Side-chain swaps in a nanobody directed at a recombinase catalytic domain

The nanobody covers a patch of the target made up of a helix with exposed aliphatic side chains, the loop leading into it, a second, largely polar loop region, and the acidic C-terminal stretch. The target is a resolvase/invertase-type recombinase catalytic domain-containing protein from Pseudonocardiaceae. All structures and binding effects here are model predictions, and experiments could show otherwise.

Target sequence: MSNLKPLAYGYLRLSPEIDDGTVRVIELKVKQHAEALGYEFATYFYEDGSGCFSAWNELLTEVQRADAHHVIVPSLDHLTSHPILRLSLLQRAQEAKVEVHELSDE

Starting nanobody: QVQLQESGGGLVQSGGSLRLSCAASRNLSSFFLMGWYRQAPGNQRELVASIIKKSSTYYVDSVKGRFTISRDIAENTVYLQMNSLNPEDTAVYYCKGLIFSGSGDYQYWGKGTQVTVSS

Folding the sequences together gives this model.
């Protein structure tokens, strides 16, 4: 596995009120998008609604440990709607040499 | 506030077709996901079909090849075309919308429309 396809990870920040069926569809589409880009899908990281983004930081640590460079999110609005915070989160990913991809509108 | 209104339900014989409509009070491009769920008596509400953003569709296995979800941006309406219906498709069908927000995700449900498939 180590020399086949680059790894990609998913990041989901979904409200706990969202039903399991909808969550599974979003997970499937995130995984399918990674595969369509030519990556091997590793796993998902889930953020709760605490506002601290601890799962984002744990994800970037794992991505660096695995020598990976790709994270898929459902949309950049899903990451956060706060424009300055969004830039900060994306800058941390860039500094970790991680490209953040959102689902295409195709 | 966002409102979703279903129509097009009714009684149909096995093998027949129905087209459900879900009119939204808000531009469809505002929704990350639109979908159809159904709930038969004694069962939990289950996902049937969804469309993420413009055209990314998903169907549960039991309806693949028989049901088609689509949207019409100009009419602000999402459709579910249901073909080759059988009695197991009998349920109340609900339209769902999901909008992402930085302060939380907003889920909207229609009131439902009854679909009854007779043998």
């Amino acid at each position: 596995m180590s020399n086949l396809k680059p790894l990609a990870y998913g990041y989901l920040r979904l409200s706990p009120e969202i039903d399991d069926g909808t969550v599974r569809v979003i997970e499937l589409k995130v995984k399918q998008h990674a595969e369509a880009l030519g990556y091997e899908f590793a796993t998902y990281f889930y953020e709760d609604g605490s506002g601290c983004f601890s799962a984002w930081n744990e994800l970037l640590t794992e991505v660096q440990r695995a020598d990976a460079h790709h994270v898929i999110v459902p949309s950049l609005d899903h990451l956060t709607s706060h424009p300055i915070l969004r830039l900060s989160l994306l800058q941390r990913a860039q500094e970790a040499k991680v490209e953040v991809h959102e689902l295409s509108d195709e | 506030q966002v409102q979703l209104q279903e129509s097009g339900g009714g009684l149909v014989q096995s093998g027949g077709s129905l087209r459900l409509s879900c009119a939204a009070s808000r531009n469809l491009s505002s929704f990350f996901l639109m979908g159809w769920y159904r709930q038969a008596p004694g069962n939990q509400r289950e996902l049937v079909a969804s469309i993420i953003k413009k055209s990314s569709t998903y169907y549960v296995d039991s309806v693949k090849g028989r049901f088609t979800i689509s949207r019409d941006i100009a009419e602000n309406t999402v459709y579910l075309q249901m073909n080759s219906l059988n009695p197991e498709d009998t349920a109340v069908y609900y339209c769902k919308g999901l909008i992402f927000s930085g302060s939380g995700d907003y889920q909207y449900w229609g009131k439902g429309t009854q679909v009854t498939v007779s043998s």

Residues are numbered sequentially along each chain, not by an antibody scheme. At the start, the binder's CDR2 spans the target helix and C-terminal stretch, CDR1 reaches target Ile26 and Pro74, and CDR3 lies across both loop regions. Each trial alters the working design, the best so far, and is compared with it. Swaps always name binder residues.

1. Binding after Ser56Glu, in CDR2, is predicted to be weaker. The serine's hydrogen bond to target Lys29 becomes a salt bridge, and the backbone of binder Gly102 gains a hydrogen bond to target Arg13. These apparent gains do not explain the result, although the target's acidic tail may disfavor another negative charge nearby. Ser56 stays.

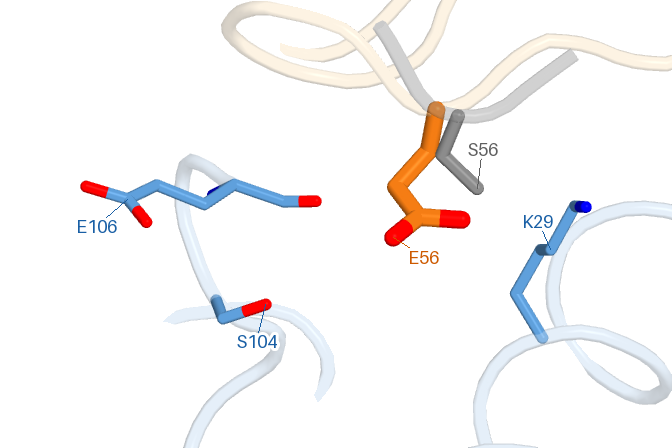
Ser56Glu is shown with the old side chain in gray, the new one in orange, and target Lys29, Ser104 and Glu106 in blue. The close-ups each come from a single predicted structure, whose polar contacts are dashed; the text goes by what most predictions agree on, which may be fewer bonds.

2. Introducing Asp105Tyr into CDR3 decreases the binder's predicted affinity. The aspartate touches target Ser15 and Ile18 and hydrogen-bonds to the Ser15 backbone. Tyrosine gives up that bond while extending to target Arg13, Leu14 and His78 and hydrogen-bonding to the histidine, and binder Phe100 shifts from target Leu14 toward Asp77. The broader footprint apparently does not repay what it displaces, and the swap is dropped.

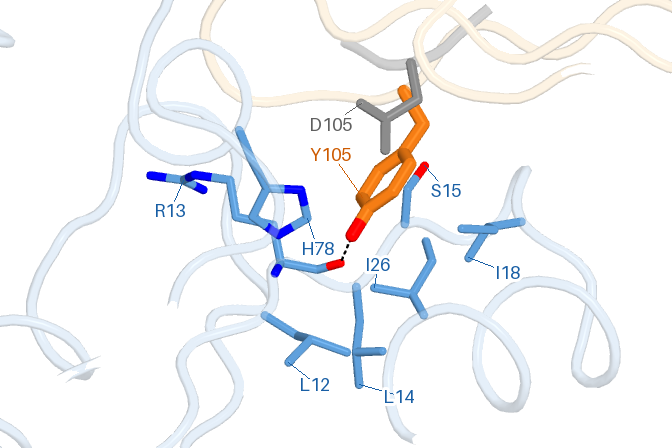
Binder Asp105Tyr is shown among target Arg13, Leu14, Ser15, Ile18 and His78.

3. With Phe100Gly applied in CDR3, binding is expected to be reduced. The phenyl ring rests against target Leu14, Pro74 and His78, whereas glycine holds no lasting contact. Binder Asp105 also loses its hold on target Ser15, which suggests that the ring both fills space between the target loops and steadies CDR3. Phe100 is retained.

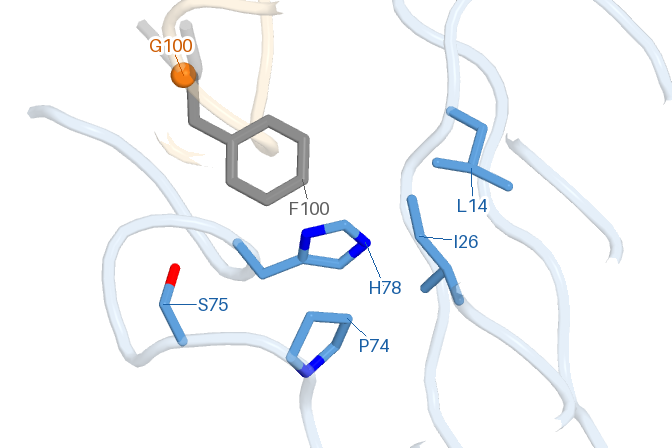
Phe100Gly is shown with target Leu14, Pro74 and His78.

4. For Ser56Arg, the computed binding outlook is strongly negative. Serine hydrogen-bonds to target Lys29, but the arginine variant cannot be placed reliably on the target, so its contacts are unknown. A long, positive side chain beside a lysine could cause both repulsion and crowding. The working design is unchanged.

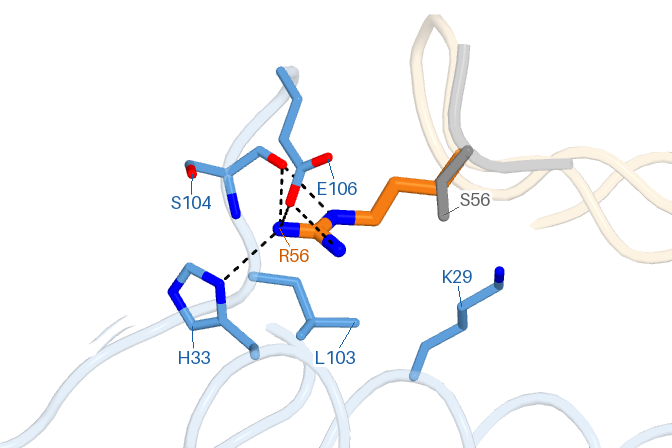
Ser56Arg is shown near target Lys29, His33 and Glu106.

5. Ser56Asn renders the modelled binder stickier toward the target. Asparagine preserves the hydrogen bond to target Lys29, lies against that residue and adds a hydrogen bond to the backbone of target Ser104. Binder Ile52 also comes into contact with target Leu103. A small, neutral amide can both donate and accept hydrogen bonds, which seems to suit the gap between helix and tail. Asn56 enters the working design.

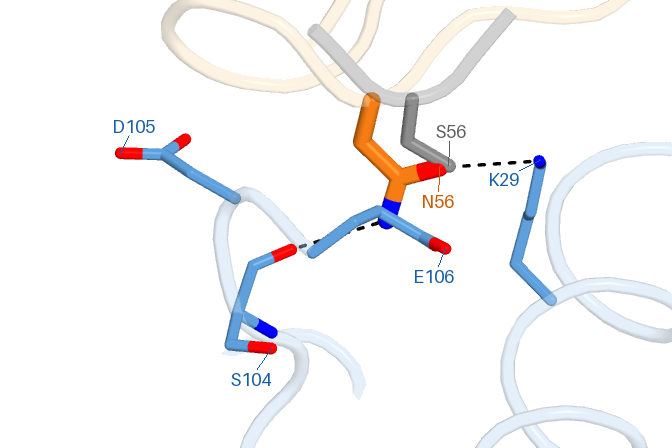
Ser56Asn is shown with target Lys29, Ser104, Asp105 and Glu106.

6. Predicted binding after Thr57Asn, in CDR2, is much weaker. Thr57 hydrogen-bonds to target Lys29 through its backbone, which asparagine could in principle also do, yet the variant has no dependable binding arrangement. The contacts offer no explanation, though the branched threonine may help maintain the local backbone shape. Thr57 stays.

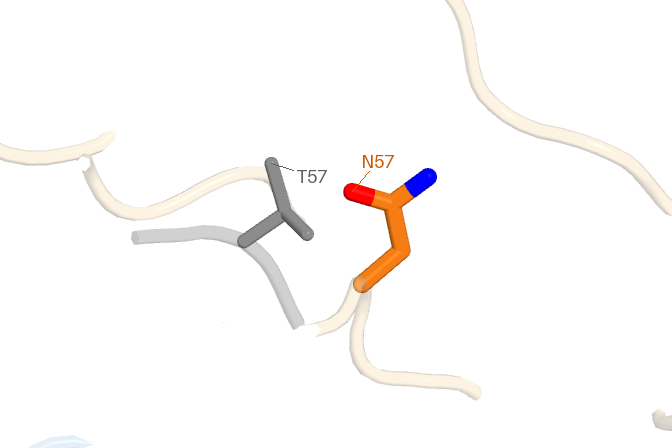
Thr57Asn is shown with no target residue close enough to be drawn.

7. Introducing Asn56His/Gln107Val, in CDR2 and CDR3, greatly decreases predicted affinity. Histidine still leans on target Lys29 but lacks the hydrogen bonds to it and to Ser104. Valine forfeits the glutamine's hydrogen bonds to the target backbone at Glu17 and Asp19, and only grazes Ile18. Added nonpolar contact from binder Phe32 and Ile52 does not compensate. Polar losses at either site could be responsible, and neither swap is kept.

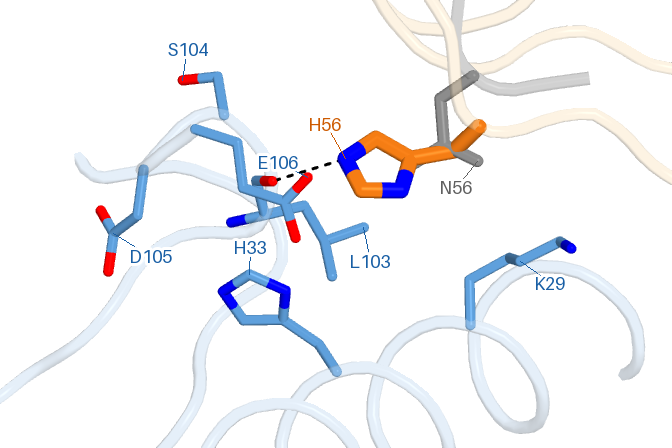
Asn56His is shown near target Lys29, His33 and Ser104.

8. With Ser55Gly/Leu98Ala applied, binding is expected to fall sharply. Beforehand, Ser55 in CDR2 hydrogen-bonds to the backbone of target Asp105, and Leu98 in CDR3 sits against target Ile18. Afterwards, the complex is too uncertain for contacts to be read. A more flexible CDR2 and lost hydrophobic cover are both plausible causes, but the trial cannot separate them. Both swaps are dropped.

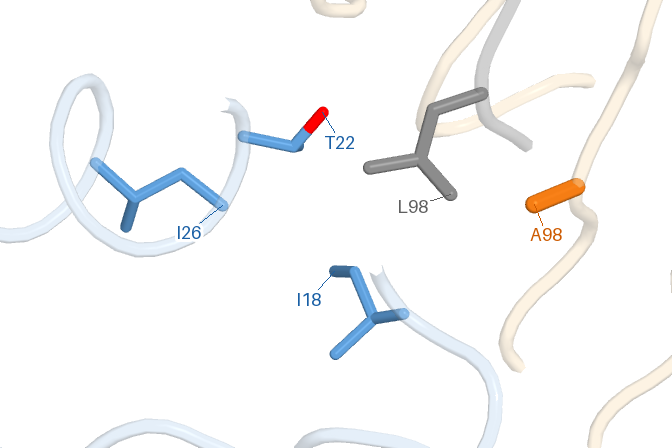
Leu98Ala is shown with target Ile18, Thr22 and Ile26.

9. For Ser50Leu, in CDR2, the computed binding outlook is positive. Serine scarcely reaches target Val25, whereas leucine settles against it, probably shielding an exposed nonpolar spot on the helix. Binder Leu33 now meets target Ile26, and binder Lys53 gains contact with target Leu103 and a salt bridge to target Asp105. Some tail contacts from binder Ile52, Lys54 and Asn56 lapse, including the bond to target Ser104. Leu50 is carried forward.

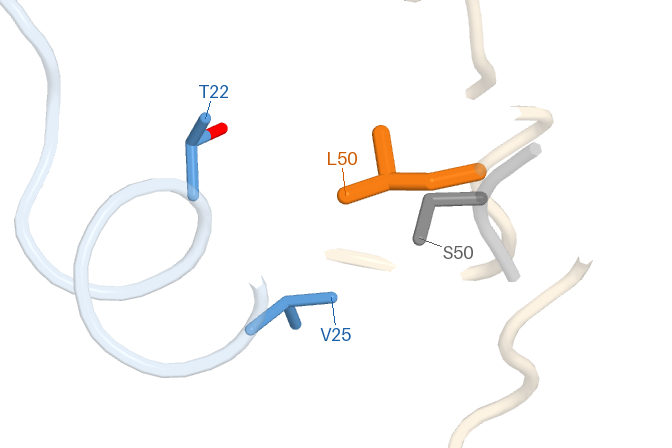
Ser50Leu is shown beside target Thr22 and Val25.

10. Gly102Glu, in CDR3, leaves the modelled binder about as sticky as before. The glycine backbone hydrogen-bonds to target Arg13 and Ser81. Glutamate keeps the Ser81 bond, loses the Arg13 bond and lies along target Ser81 and His82, while binder Asn56 regains its bond to target Ser104. Gains and losses appear to cancel, and the working design keeps Gly102.

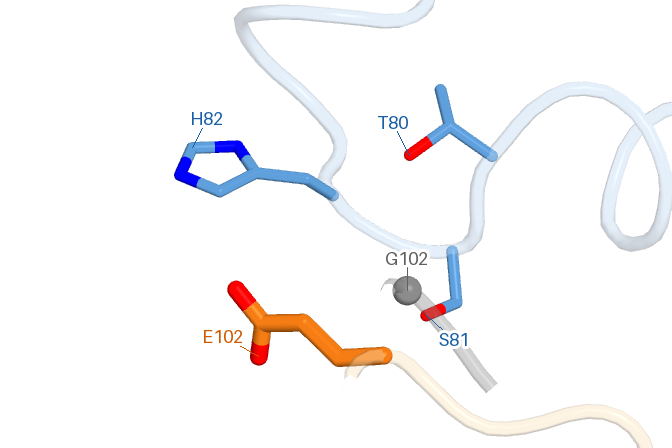
Binder Gly102Glu is shown with target Thr80, Ser81 and His82.

11. Binding after Asn56Tyr/Ser101Glu, in CDR2 and CDR3, is predicted to be far weaker. Tyrosine remains against target Lys29 but loses the hydrogen bond to it and the contact with Glu106. Binder Ile52, Ser55 and Tyr58 also lose contacts, although CDR3 gains some. Position 101 only skims the target with either residue. This pattern suggests that the bulky ring disturbs CDR2, but the glutamate may share the blame. Neither swap is kept.

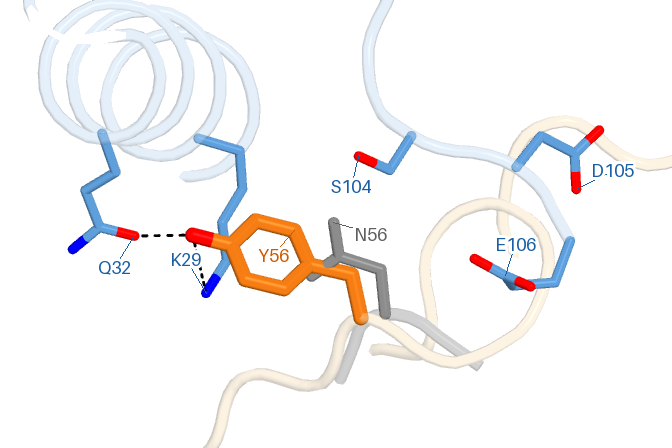
Asn56Tyr is shown near target Lys29, Gln32 and Glu106.

12. Introducing Ser101His leaves predicted affinity essentially unchanged. Serine brushes target Arg13 and Ser81, histidine brushes only Ser81, and other contacts hold steady. This CDR3 position seems to lie at the rim of the interface, where a histidine finds room but little to engage. Ser101 stays.

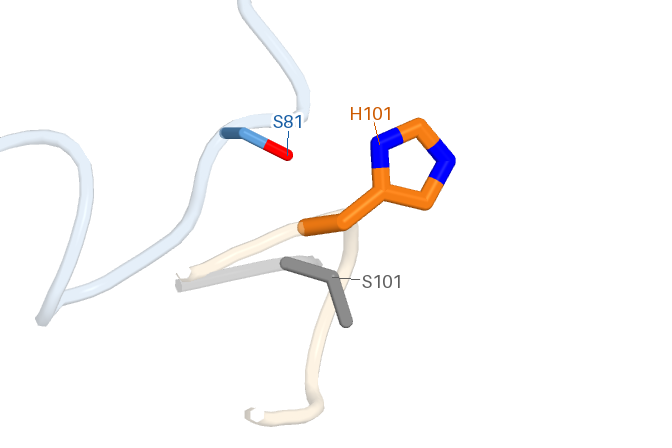
Ser101His is shown beside target Ser81.

13. With Tyr58Arg applied in CDR2, binding is expected to be greatly reduced. The tyrosine covers Val25 and Leu28 on the target helix, and no trustworthy placement emerges for the arginine variant. A flexible, charged side chain is probably a poor substitute for a flat ring on this nonpolar surface, especially near target Lys29. Tyr58 is retained.

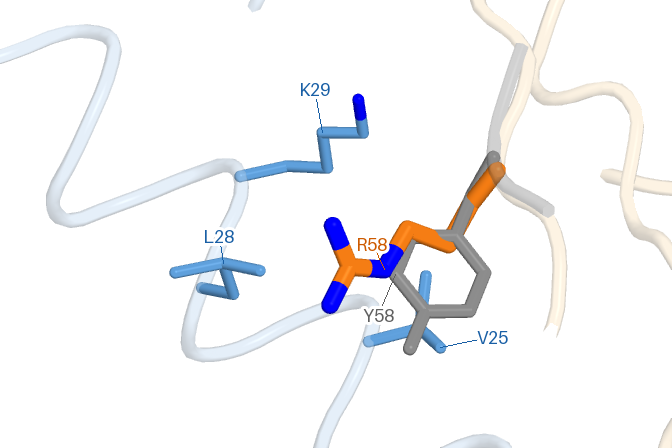
Tyr58Arg is shown with target Val25, Leu28 and Lys29.

14. For Gln107Phe, in CDR3, the computed binding outlook is strongly negative. Glutamine hydrogen-bonds to the backbone of target Glu17. Phenylalanine presses against Glu17 and Ile18 but cannot supply that bond. As with the valine in trial 7, a nonpolar side chain may leave the target's exposed backbone without a suitable partner. Gln107 stays.

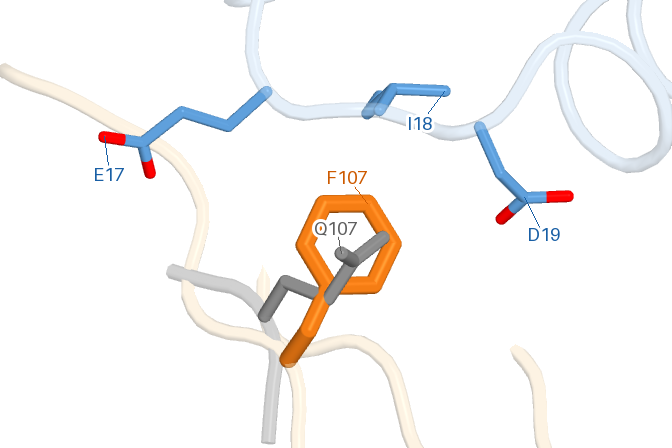
Gln107Phe is shown next to target Glu17, Ile18 and Asp19.

15. Lys54Tyr, in CDR2, makes the modelled binder less sticky. Both residues contact target Asp105, and the tyrosine adds a backbone hydrogen bond to it, while binder Asn56 recovers its bond to target Ser104. However, binder Lys53 loses its salt bridge to target Asp105 and its contact with Leu103, and binder Ser55 loses its backbone bond to the same aspartate. Those losses, and less positive charge beside an acidic tail, probably outweigh the gains. Lys54 is retained.

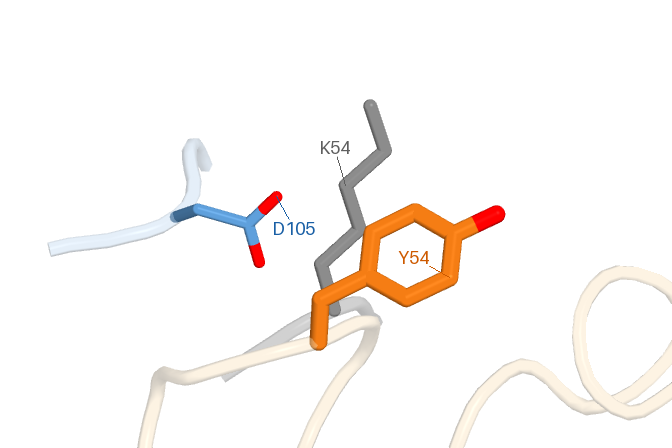
Lys54Tyr is shown beside target Asp105.

16. Predicted binding after Phe32Ile, in CDR1, is much weaker. The phenyl ring fits against target Ile26, Pro74 and Ser75, whereas isoleucine hardly reaches the latter two and misses Ile26. Binder Asn56 also parts from target Glu106. Hydrophobic character alone appears insufficient here, and the ring's reach and flat shape probably matter. Phe32 stays.

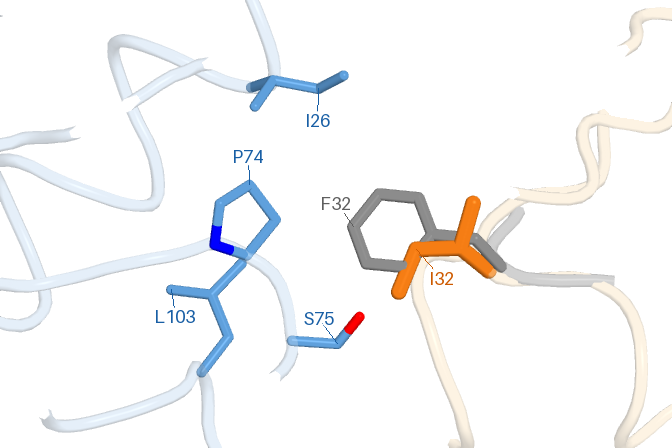
Phe32Ile is shown with target Ile26, Pro74, Ser75 and Leu103.

17. Introducing Lys96Tyr/Leu98Met into CDR3 increases predicted affinity. The lysine's salt bridge to target Asp19 and hydrogen bond to Thr22 give way to a tyrosine resting on Thr22. Methionine keeps the leucine's contact with target Ile18 and extends to Ile26. Binder Leu50 also reaches target Thr22, binder Phe100 meets target Asp77, and binder Gly102 pairs its backbone with that of target Ser81. Fuller nonpolar coverage of the helix may outweigh the lost polar bonds, though neither swap can be credited alone. Both join the working design.

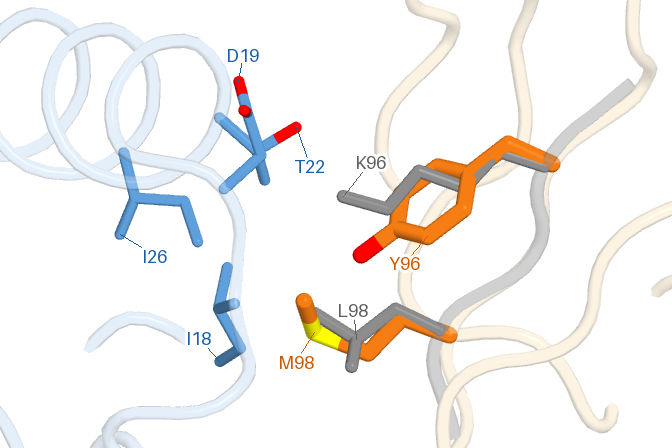
Lys96Tyr/Leu98Met is shown with target Ile18, Asp19, Thr22 and Ile26.

18. With Ile52Val/Gly102Arg applied in CDR2 and CDR3, binding is expected to be reduced. Isoleucine lies against target Lys29, while the shorter valine makes only glancing contact with Val25, Lys29 and Leu103. Arginine keeps a backbone hydrogen bond to target Ser81 but loses the backbone-to-backbone pairing, and binder Ser103 releases target Arg13. Contacts around target Thr22 rearrange, with both gains and a loss. Looser CDR2 packing or a shifted CDR3 could account for the result, and neither swap is kept.

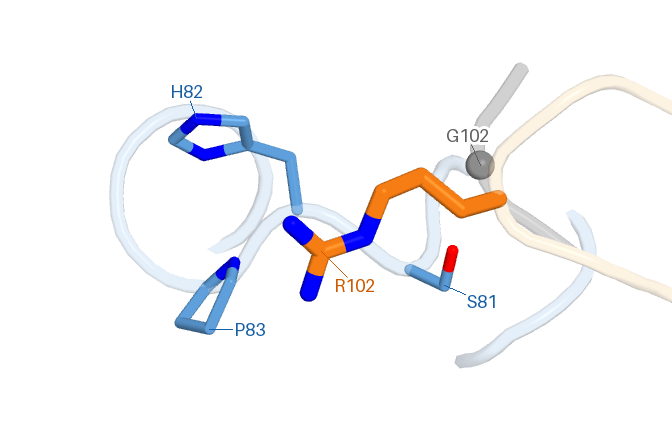
Binder Gly102Arg is shown near target Ser81, His82 and Pro83.

The best design overall is that of trial 17, carrying Ser50Leu/Ser56Asn/Lys96Tyr/Leu98Met. It is predicted to bind far better than the starting nanobody, and its interface is modelled with confidence.

Final nanobody: QVQLQESGGGLVQSGGSLRLSCAASRNLSSFFLMGWYRQAPGNQRELVALIIKKSNTYYVDSVKGRFTISRDIAENTVYLQMNSLNPEDTAVYYCYGMIFSGSGDYQYWGKGTQVTVSS

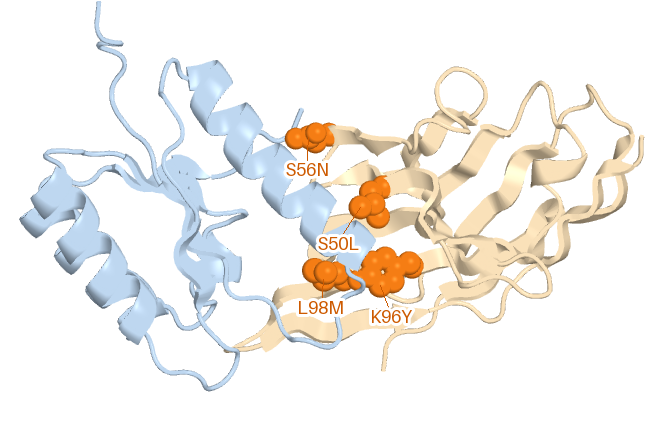
The whole final complex is shown with the target in pale blue, the binder in pale orange, and the side chains of Ser50Leu/Ser56Asn/Lys96Tyr/Leu98Met as orange spheres.

The predictions favor a binder that covers target Ile18, Thr22, Val25, Ile26 and Leu28 with sizeable nonpolar or aromatic side chains. Binder Leu50, Tyr58 and the jointly introduced Tyr96 and Met98 provide that cover. Aromatic rings are also preferred at binder positions 32 and 100, which face the target segment from Pro74 to His78.

Around this core, the predictions favor well-placed polar groups. At binder position 56, beside target Lys29, the small, neutral asparagine fares best of the residues tried. Binder Lys53 and Lys54 complement the acidic C-terminal stretch, and threonine is preferred to asparagine at position 57. Binder Asp105 and Gln107, both able to hydrogen-bond to the target backbone, fare better than aromatic replacements. Binder positions 101 and 102 tolerate histidine and glutamate, respectively, without evident benefit.

The changes to avoid, on these predictions, are shrinking the core rings, placing a charge at binder position 56 or a positive one at 58, and trading hydrogen bonds to the target backbone for bulk. Rings at position 56 are also suspect, though they appear only in paired swaps. An added salt bridge or a wider footprint does not by itself improve predicted binding, so each swap is best judged together with its effects on neighboring contacts.